# Editing a helical minibinder against a DUF4783 protein

The target is a DUF4783 domain-containing protein from Chitinophagaceae.

Target sequence: MKIRHIILPLALIFTLASFRYTYTIDEVVSAIKVGDASRMSKYFDNMVDITLKDRSYSYSRSQAEMILRDFFSNSGVKNFKVVHRGNSNESEYCVGSLATGSGEYRTTIFMRVRGDKKFLQELRFETSGN

Starting binder, 71 residues: SRERNRLFKQMSKVLDKMEKPQKQIAKKEAEGAPEAEILKYEIELAALEAEMEAIVPKINKAYREEDAANQ

The predicted pose of the binder on its target:
Amino acid sequence: MKIRHIILPLALIFTLASFRYTYTIDEVVSAIKVGDASRMSKYFDNMVDITLKDRSYSYSRSQAEMILRDFFSNSGVKNFKVVHRGNSNESEYCVGSLATGSGEYRTTIFMRVRGDKKFLQELRFETSGN
Amino acid sequence: SRERNRLFKQMSKVLDKMEKPQKQIAKKEAEGAPEAEILKYEIELAALEAEMEAIVPKINKAYREEDAANQ
Repeated sequence: MKIRHIILPLALIFTLASFRYTYTIDEVVSAIKVGDASRMSKYFDNMVDITLKDRSYSYSRSQAEMILRDFFSNSGVKNFKVVHRGNSNESEYCVGSLATGSGEYRTTIFMRVRGDKKFLQELRFETSGN
Repeated sequence: SRERNRLFKQMSKVLDKMEKPQKQIAKKEAEGAPEAEILKYEIELAALEAEMEAIVPKINKAYREEDAANQ
């Protein structure tokens, strides 16, 4: 079967992946769209790596929630648009564009599979261009 | 870790490369261009998606190695 638009098959793959898992990256995406760090923290692993622009640190769950709440509040989250996503037996990820009052960030959400659950391990908020 | 940071930056660069063919497909479709003109950009995107698919196992491996080192 010839697929004319590769991006459209990605949306179909996402639908199939969501059917397999009740707690998927979709719940994280819906929380980031409204800048809700508390909802995102539900999916954190014990330690979460967060990159803001050019600095990366590893945070505990509670520290990561506070860092995200501060970032979302200070930047003024407006919207999040999914650009690319992928899924495997070990991980699920989403890359998108976070629109804020202070600018646009390429945002990476990376979750690792542990049993029948996924835990958020990496969040990156990067300015575009490099 | 440095390896994971390098791999995520590599992923970001591949996504940057996808922007041009994605925009060209949208433009060609709006113009009603022949499928043959769109196909070349779809092939380019498929190659870039294969690059993305190659990076993710390396990220997973880096995490597994870090887990083992922390045991």

The site lies mostly on strands, where the target's Tyr93, Val95 and Phe110 offer a hydrophobic surface among charged residues such as Arg106, Arg112 and Glu122. The binder meets it with two helices. All structures and binding changes here are computed, not measured.

Each variant is compared with the parent sequence, the best design so far. Edited residues are the binder's, and their partners are the target's.

## 1. Ile25→Thr

Ile25, in helix 1, has no lasting contact with the target. The variant is predicted to match the parent sequence in binding. Threonine makes no contact either, which probably explains the indifference. The edit is not kept.

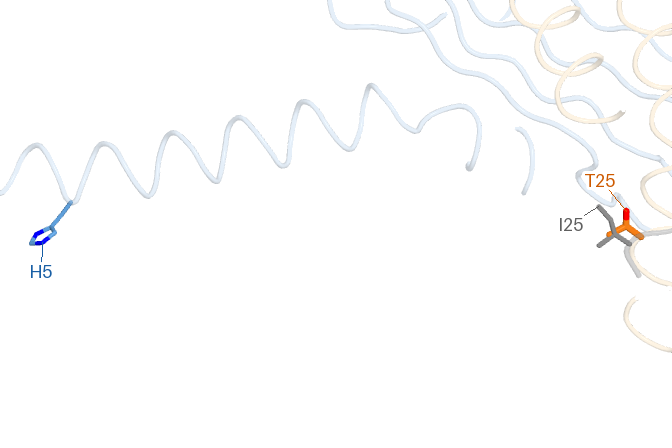
Ile25→Thr with the target's His5, showing the old side chain in gray, the new in orange and target residues in blue. Each close-up shows one of several predicted models, with close polar atoms joined by dashes; the text goes by what most predictions agree on, which may be fewer bonds.

## 2. Leu45→Tyr/Ile59→Phe

In helix 2, Leu45 has no regular partner, while Ile59 rests on Phe110. With these edits, the modelled target is engaged far worse, and both are dropped. Tyr45 hydrogen-bonds to His84 and Phe59 still meets Phe110, but the binder's Phe8 loses Phe110 and its Met11 loses Tyr93. Added bulk may disturb the hydrophobic center, though either edit could be responsible.

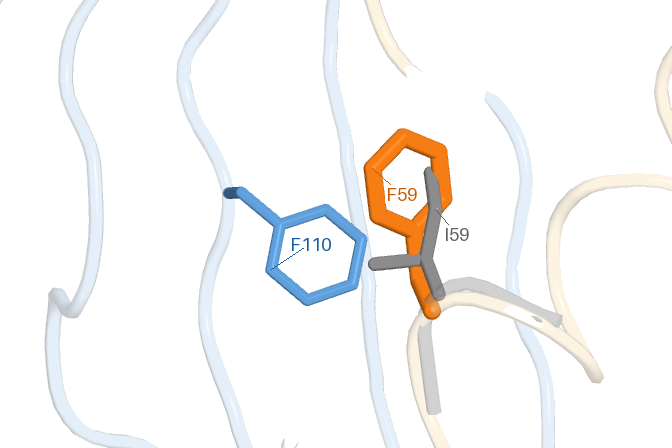
Ile59→Phe beside the target's Phe110.

## 3. Asn5→His/Met52→Leu

Asn5, in helix 1, hydrogen-bonds to Arg124, and Met52, in helix 2, lies against Tyr93. I'd call this pair a predicted winner, and it becomes the parent sequence. His5 gives up the bond, while Leu52 reaches both His84 and Tyr93. The binder shifts, and its Ser12 gains hydrogen bonds to Arg124 and Glu126. Branched leucine may seat better than flexible methionine, but the edits share the credit.

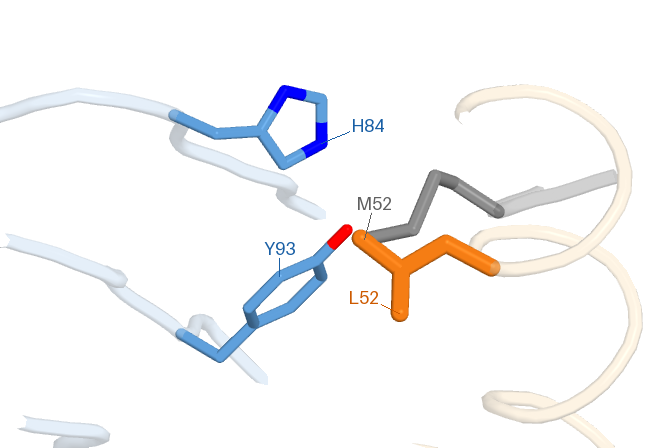
Met52→Leu with the target's His84 and Tyr93.

## 4. Asn60→Ser

Asn60, in helix 2, touches the loop residue Glu90 and hydrogen-bonds to Ser91. With serine, predicted binding is reduced, so asparagine stays. Ser60 keeps the Glu90 contact but appears too short to bond with Ser91.

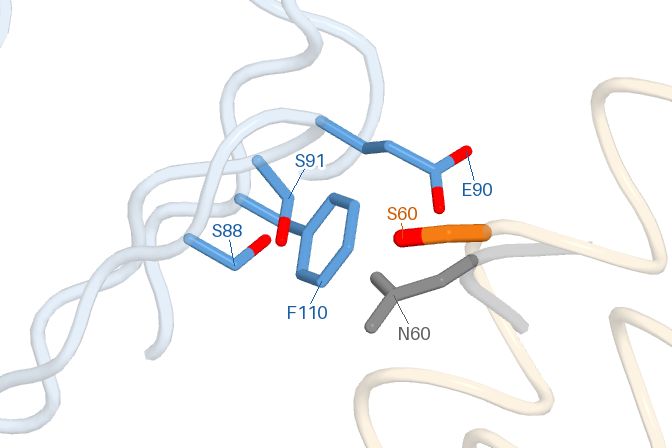
Asn60→Ser near the target's Glu90 and Ser91.

## 5. Leu52→Val/Ile59→Met

Leu52 spans His84 and Tyr93, and Ile59 contacts Phe110. Computed binding strength is far lower than for the parent sequence, and the pair is discarded. Met59 retains Phe110, but the shorter Val52 misses His84, and the binder's Ser12 loses its hydrogen bonds. Reshaping both hydrophobic side chains may unsettle the helices on the strands.

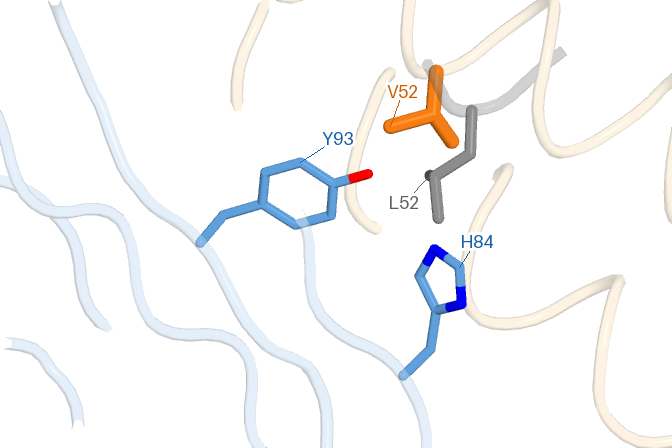
Leu52→Val with the target's His84 and Tyr93.

## 6. Gln22→Leu/Arg64→His

Gln22, in helix 1, grazes Val83, while Arg64, in helix 2, forms a salt bridge with Glu90. Introducing these edits is expected to leave binding intact, and the parent sequence stands. Leu22 settles against Val83 and His64 hydrogen-bonds to Glu90, perhaps making up for the lost charge pair.

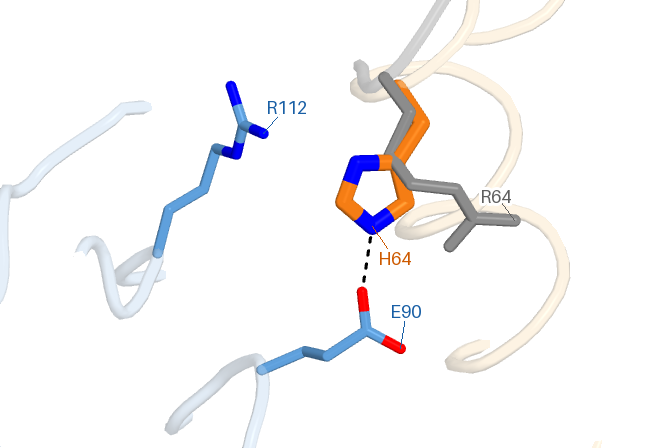
Arg64→His near the target's Glu90 and Arg112.

## 7. Glu19→Ala/Glu53→Tyr

Glu19, in helix 1, pairs with Arg106 and hydrogen-bonds to Ser128. Glu53, in helix 2, hydrogen-bonds to His84 and Tyr93. This variant underperforms the parent sequence in predicted binding and is set aside. Neither replacement holds a contact, so the loss of both sets of polar interactions is a plausible cause.

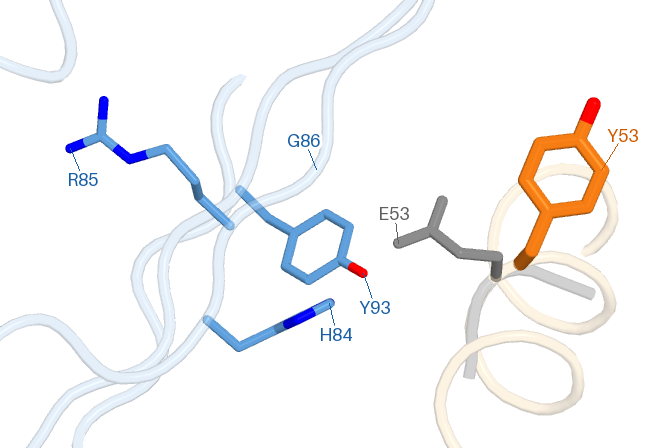
Glu53→Tyr near the target's His84 and Tyr93.

## 8. Leu15→Phe

Leu15, in helix 1, sits against Val95 and Arg106. With phenylalanine in place, the target is engaged about as well in the model, and the edit is not adopted. The ring also reaches Val83 and Gly96, but the binder's Glu19 loses Arg106 and Ser128. The gains and losses may cancel.

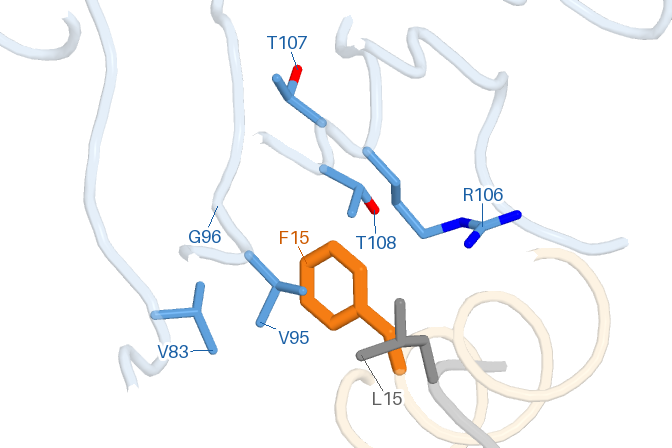
Leu15→Phe among the target's Val83, Val95, Gly96 and Arg106.

## 9. Glu19→Trp

Glu19 again starts with its bonds to Arg106 and Ser128. I'd call this edit neutral for predicted binding, so the parent sequence remains. Tryptophan lies against Glu104 and Arg106, and the binder's Met18 and Gln22 gain contact with Val83. This packing seems to substitute for the salt bridge.

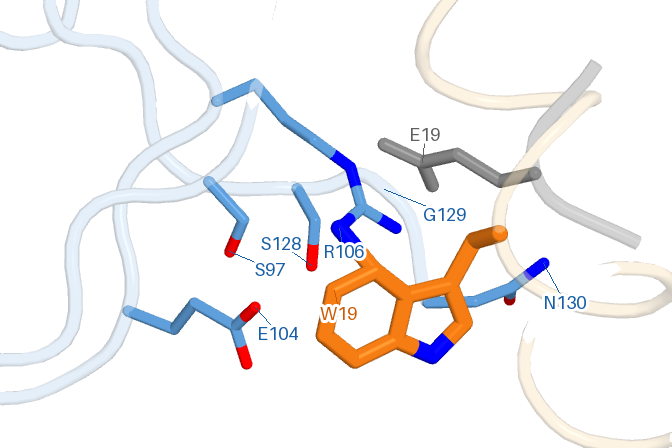
Glu19→Trp near the target's Glu104, Arg106 and Ser128.

## 10. Glu49→Arg

Glu49, in helix 2, leans on His84. With arginine, modelled binding is maintained, and the edit is not retained. Arg49 hydrogen-bonds to His84, which gains the binder's Met18 and Gln22 as partners but loses Leu52. This histidine apparently accepts a neighbor of either charge.

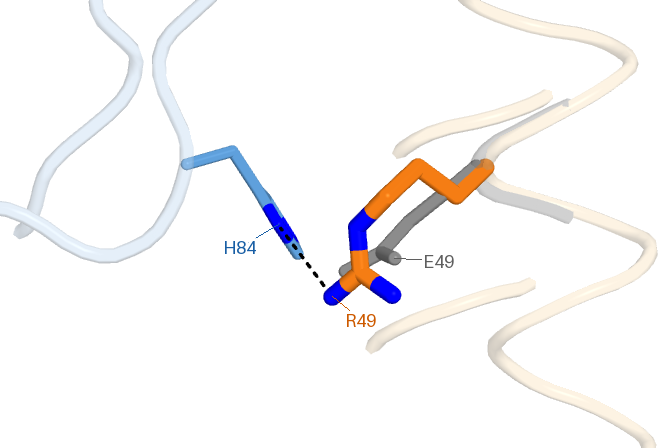
Glu49→Arg beside the target's His84.

## 11. Leu52→Ile

Leu52 contacts His84 and Tyr93. Predicted binding strength is level with the parent sequence, which stays. Ile52 touches only Tyr93, while helix 1 picks up contacts with Val83, Val95 and Thr108. The His84 contact thus seems replaceable, and its loss alone is unlikely to explain variant 5.

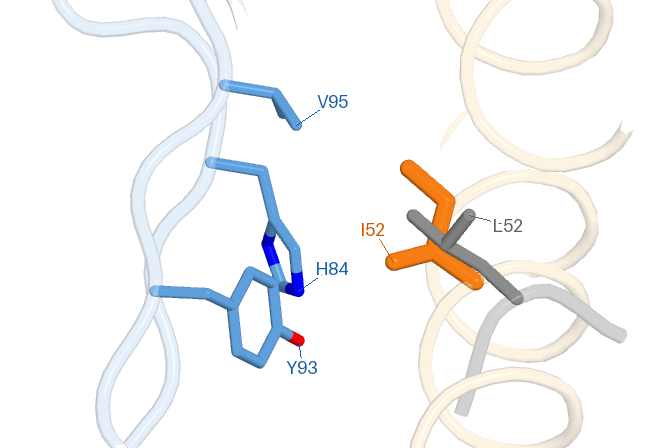
Leu52→Ile with the target's His84, Tyr93 and Val95.

## 12. Arg4→Lys/Leu52→Met

Arg4, in helix 1, forms salt bridges with Asp49 and Glu122, and Leu52 lies against His84 and Tyr93. Introducing this pair is predicted to lower binding, and it is rejected. Lys4 keeps only Asp49, and Met52 only Tyr93. Arginine's broad guanidinium group may span the acids better, though the return to methionine could also contribute.

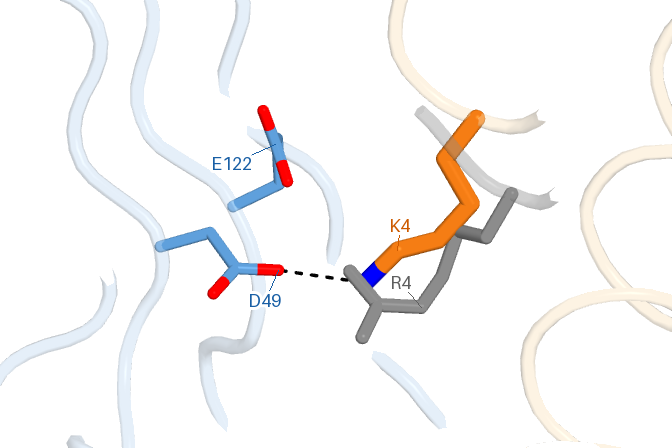
Arg4→Lys with the target's Asp49 and Glu122.

## 13. Phe8→Met

Phe8, in helix 1, nestles among Phe110, Glu122 and Arg124. The methionine variant falls short of the parent sequence in computed binding, so phenylalanine stays. Met8 loses Arg124, as does the binder's Ser12. A flat ring probably fills this space better than a flexible chain.

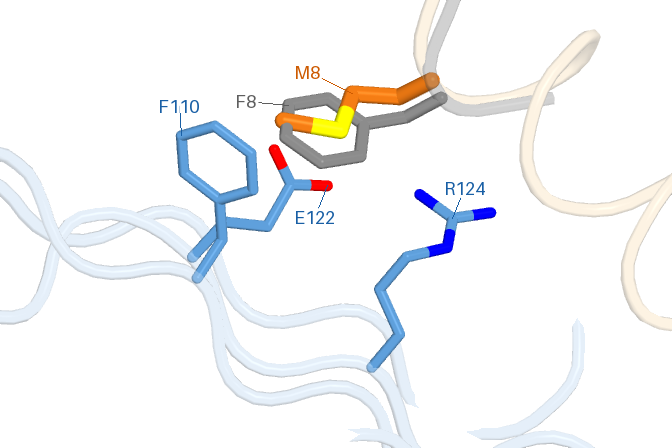
Phe8→Met among the target's Phe110, Glu122 and Arg124.

## 14. Val56→Glu

Val56, in helix 2, rests against Tyr93. With glutamate in place, the model has the target engaged less well, and the edit is dropped. Glu56 still touches Tyr93 and hydrogen-bonds to Ser88 and Ser91, but the binder's Glu53 loses its bond to Tyr93. The new bonds may not repay the cost of partly burying a charge.

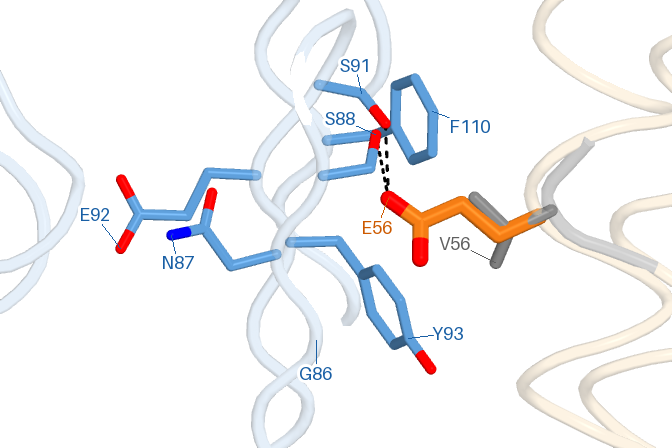
Val56→Glu near the target's Ser88, Ser91 and Tyr93.

## 15. Asp16→Tyr/Asn60→Tyr

Asp16, in helix 1, forms a salt bridge with Arg106, and Asn60 meets Glu90 and Ser91. I'd call this pair a predicted loser, and it goes no further. Tyr16 touches Gly129, and Tyr60 touches Glu90 and Arg112, but the original polar bonds are gone. As in variant 4, losing the bond to Ser91 may be part of the cost.

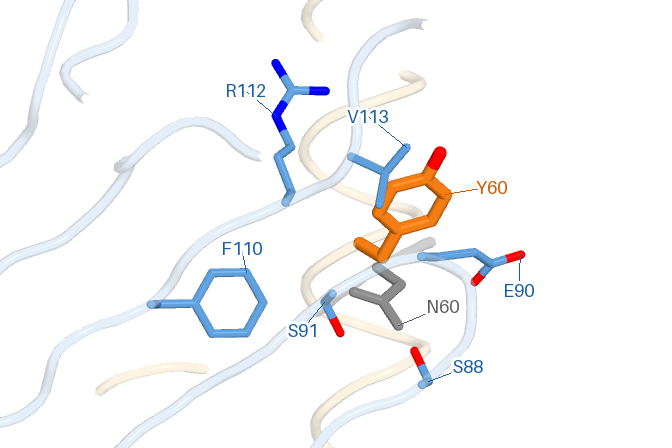
Asn60→Tyr near the target's Glu90, Ser91 and Arg112.

## 16. Asp16→Gln

Asp16 pairs its charge with Arg106. With glutamine, binding is expected to hold steady, and the parent sequence is unchanged. Gln16 still lies along Arg106, while the binder's Leu15, Met18 and Gln22 gain contact with Val83. The salt bridge therefore appears dispensable.

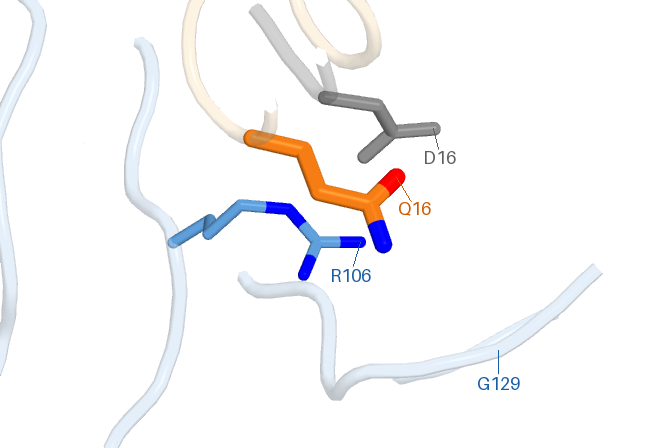
Asp16→Gln with the target's Arg106 and Gly129.

## 17. Leu15→Gly

Leu15 contacts Val95 and Arg106. Predicted binding strength is higher with glycine, and this variant becomes the parent sequence. Gly15 only skims the target, but the binder's Phe8 and Ser12 now reach Thr108, and its Met11 reaches Val95. Removing the side chain may let helix 1 settle differently. Since phenylalanine was tolerated, simple crowding is not the whole explanation.

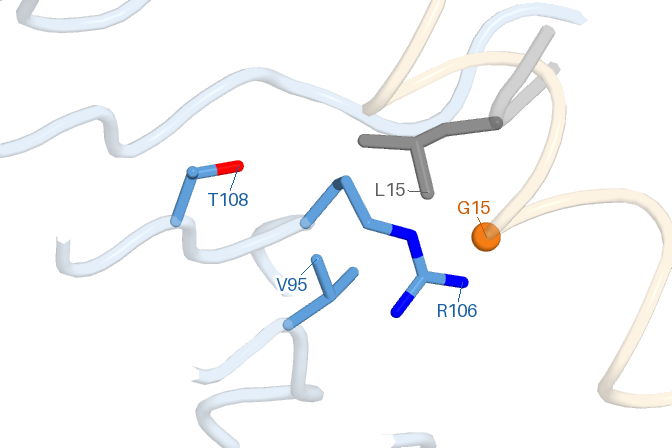
Leu15→Gly near the target's Val95, Arg106 and Thr108.

## 18. Glu53→Asn/Val56→Gly

Glu53 hydrogen-bonds to His84 and Tyr93, and Val56 contacts Tyr93. Introducing both edits leaves modelled binding about the same, and neither is kept. Asn53 bonds only to His84 and Gly56 hardly reaches Tyr93, but the binder's Leu52 gains Val95, possibly compensating.

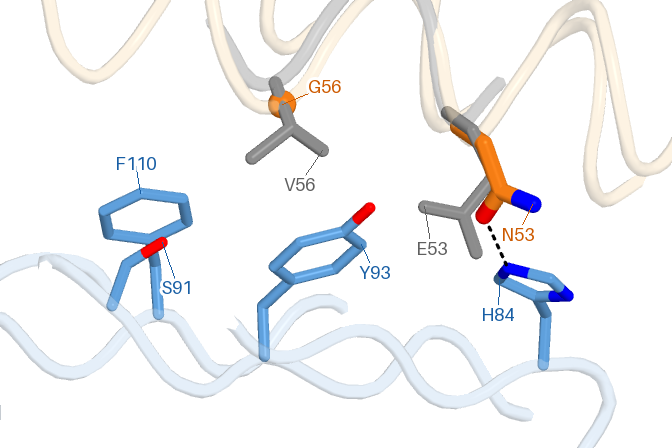
Glu53→Asn/Val56→Gly with the target's His84, Ser91, Tyr93 and Phe110.

## What the target wants from a binder

The best design is variant 17, carrying Asn5→His/Leu15→Gly/Met52→Leu. It has a confidently modelled interface and is predicted to bind far better than the starting design.

Final sequence: SRERHRLFKQMSKVGDKMEKPQKQIAKKEAEGAPEAEILKYEIELAALEAELEAIVPKINKAYREEDAANQ

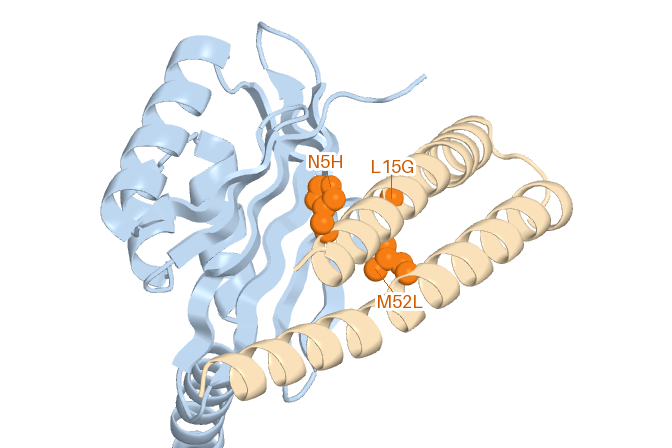
The final complex, with the target pale blue, the binder pale orange and side chains that differ from the start as orange spheres.

The predictions favor a hydrophobic center on the target's Tyr93, Val95 and Phe110. On the binder, that means an aromatic ring at 8, leucine or isoleucine at 52, and probably isoleucine at 59, whose replacements fared far worse but were tested only in pairs. Met11 and Tyr63, never edited, complete this surface. Glycine is favored at 15, even though larger side chains make more contact there.

Around that center, the predictions favor keeping the binder's Asn60 for the target's Ser91 and, less certainly, Arg4 for Asp49 and Glu122. The binder's Ser12 bonds to Thr108 and Glu126, and its Asp67 pairs with Arg112, though neither was tested. Positions 16, 19, 22, 49 and 64 accept alternatives that keep some contact.

The changes to avoid, by these predictions, are methionine at 8, glutamate at 56, serine at 60, and removing the contacts of 19 and 53 together.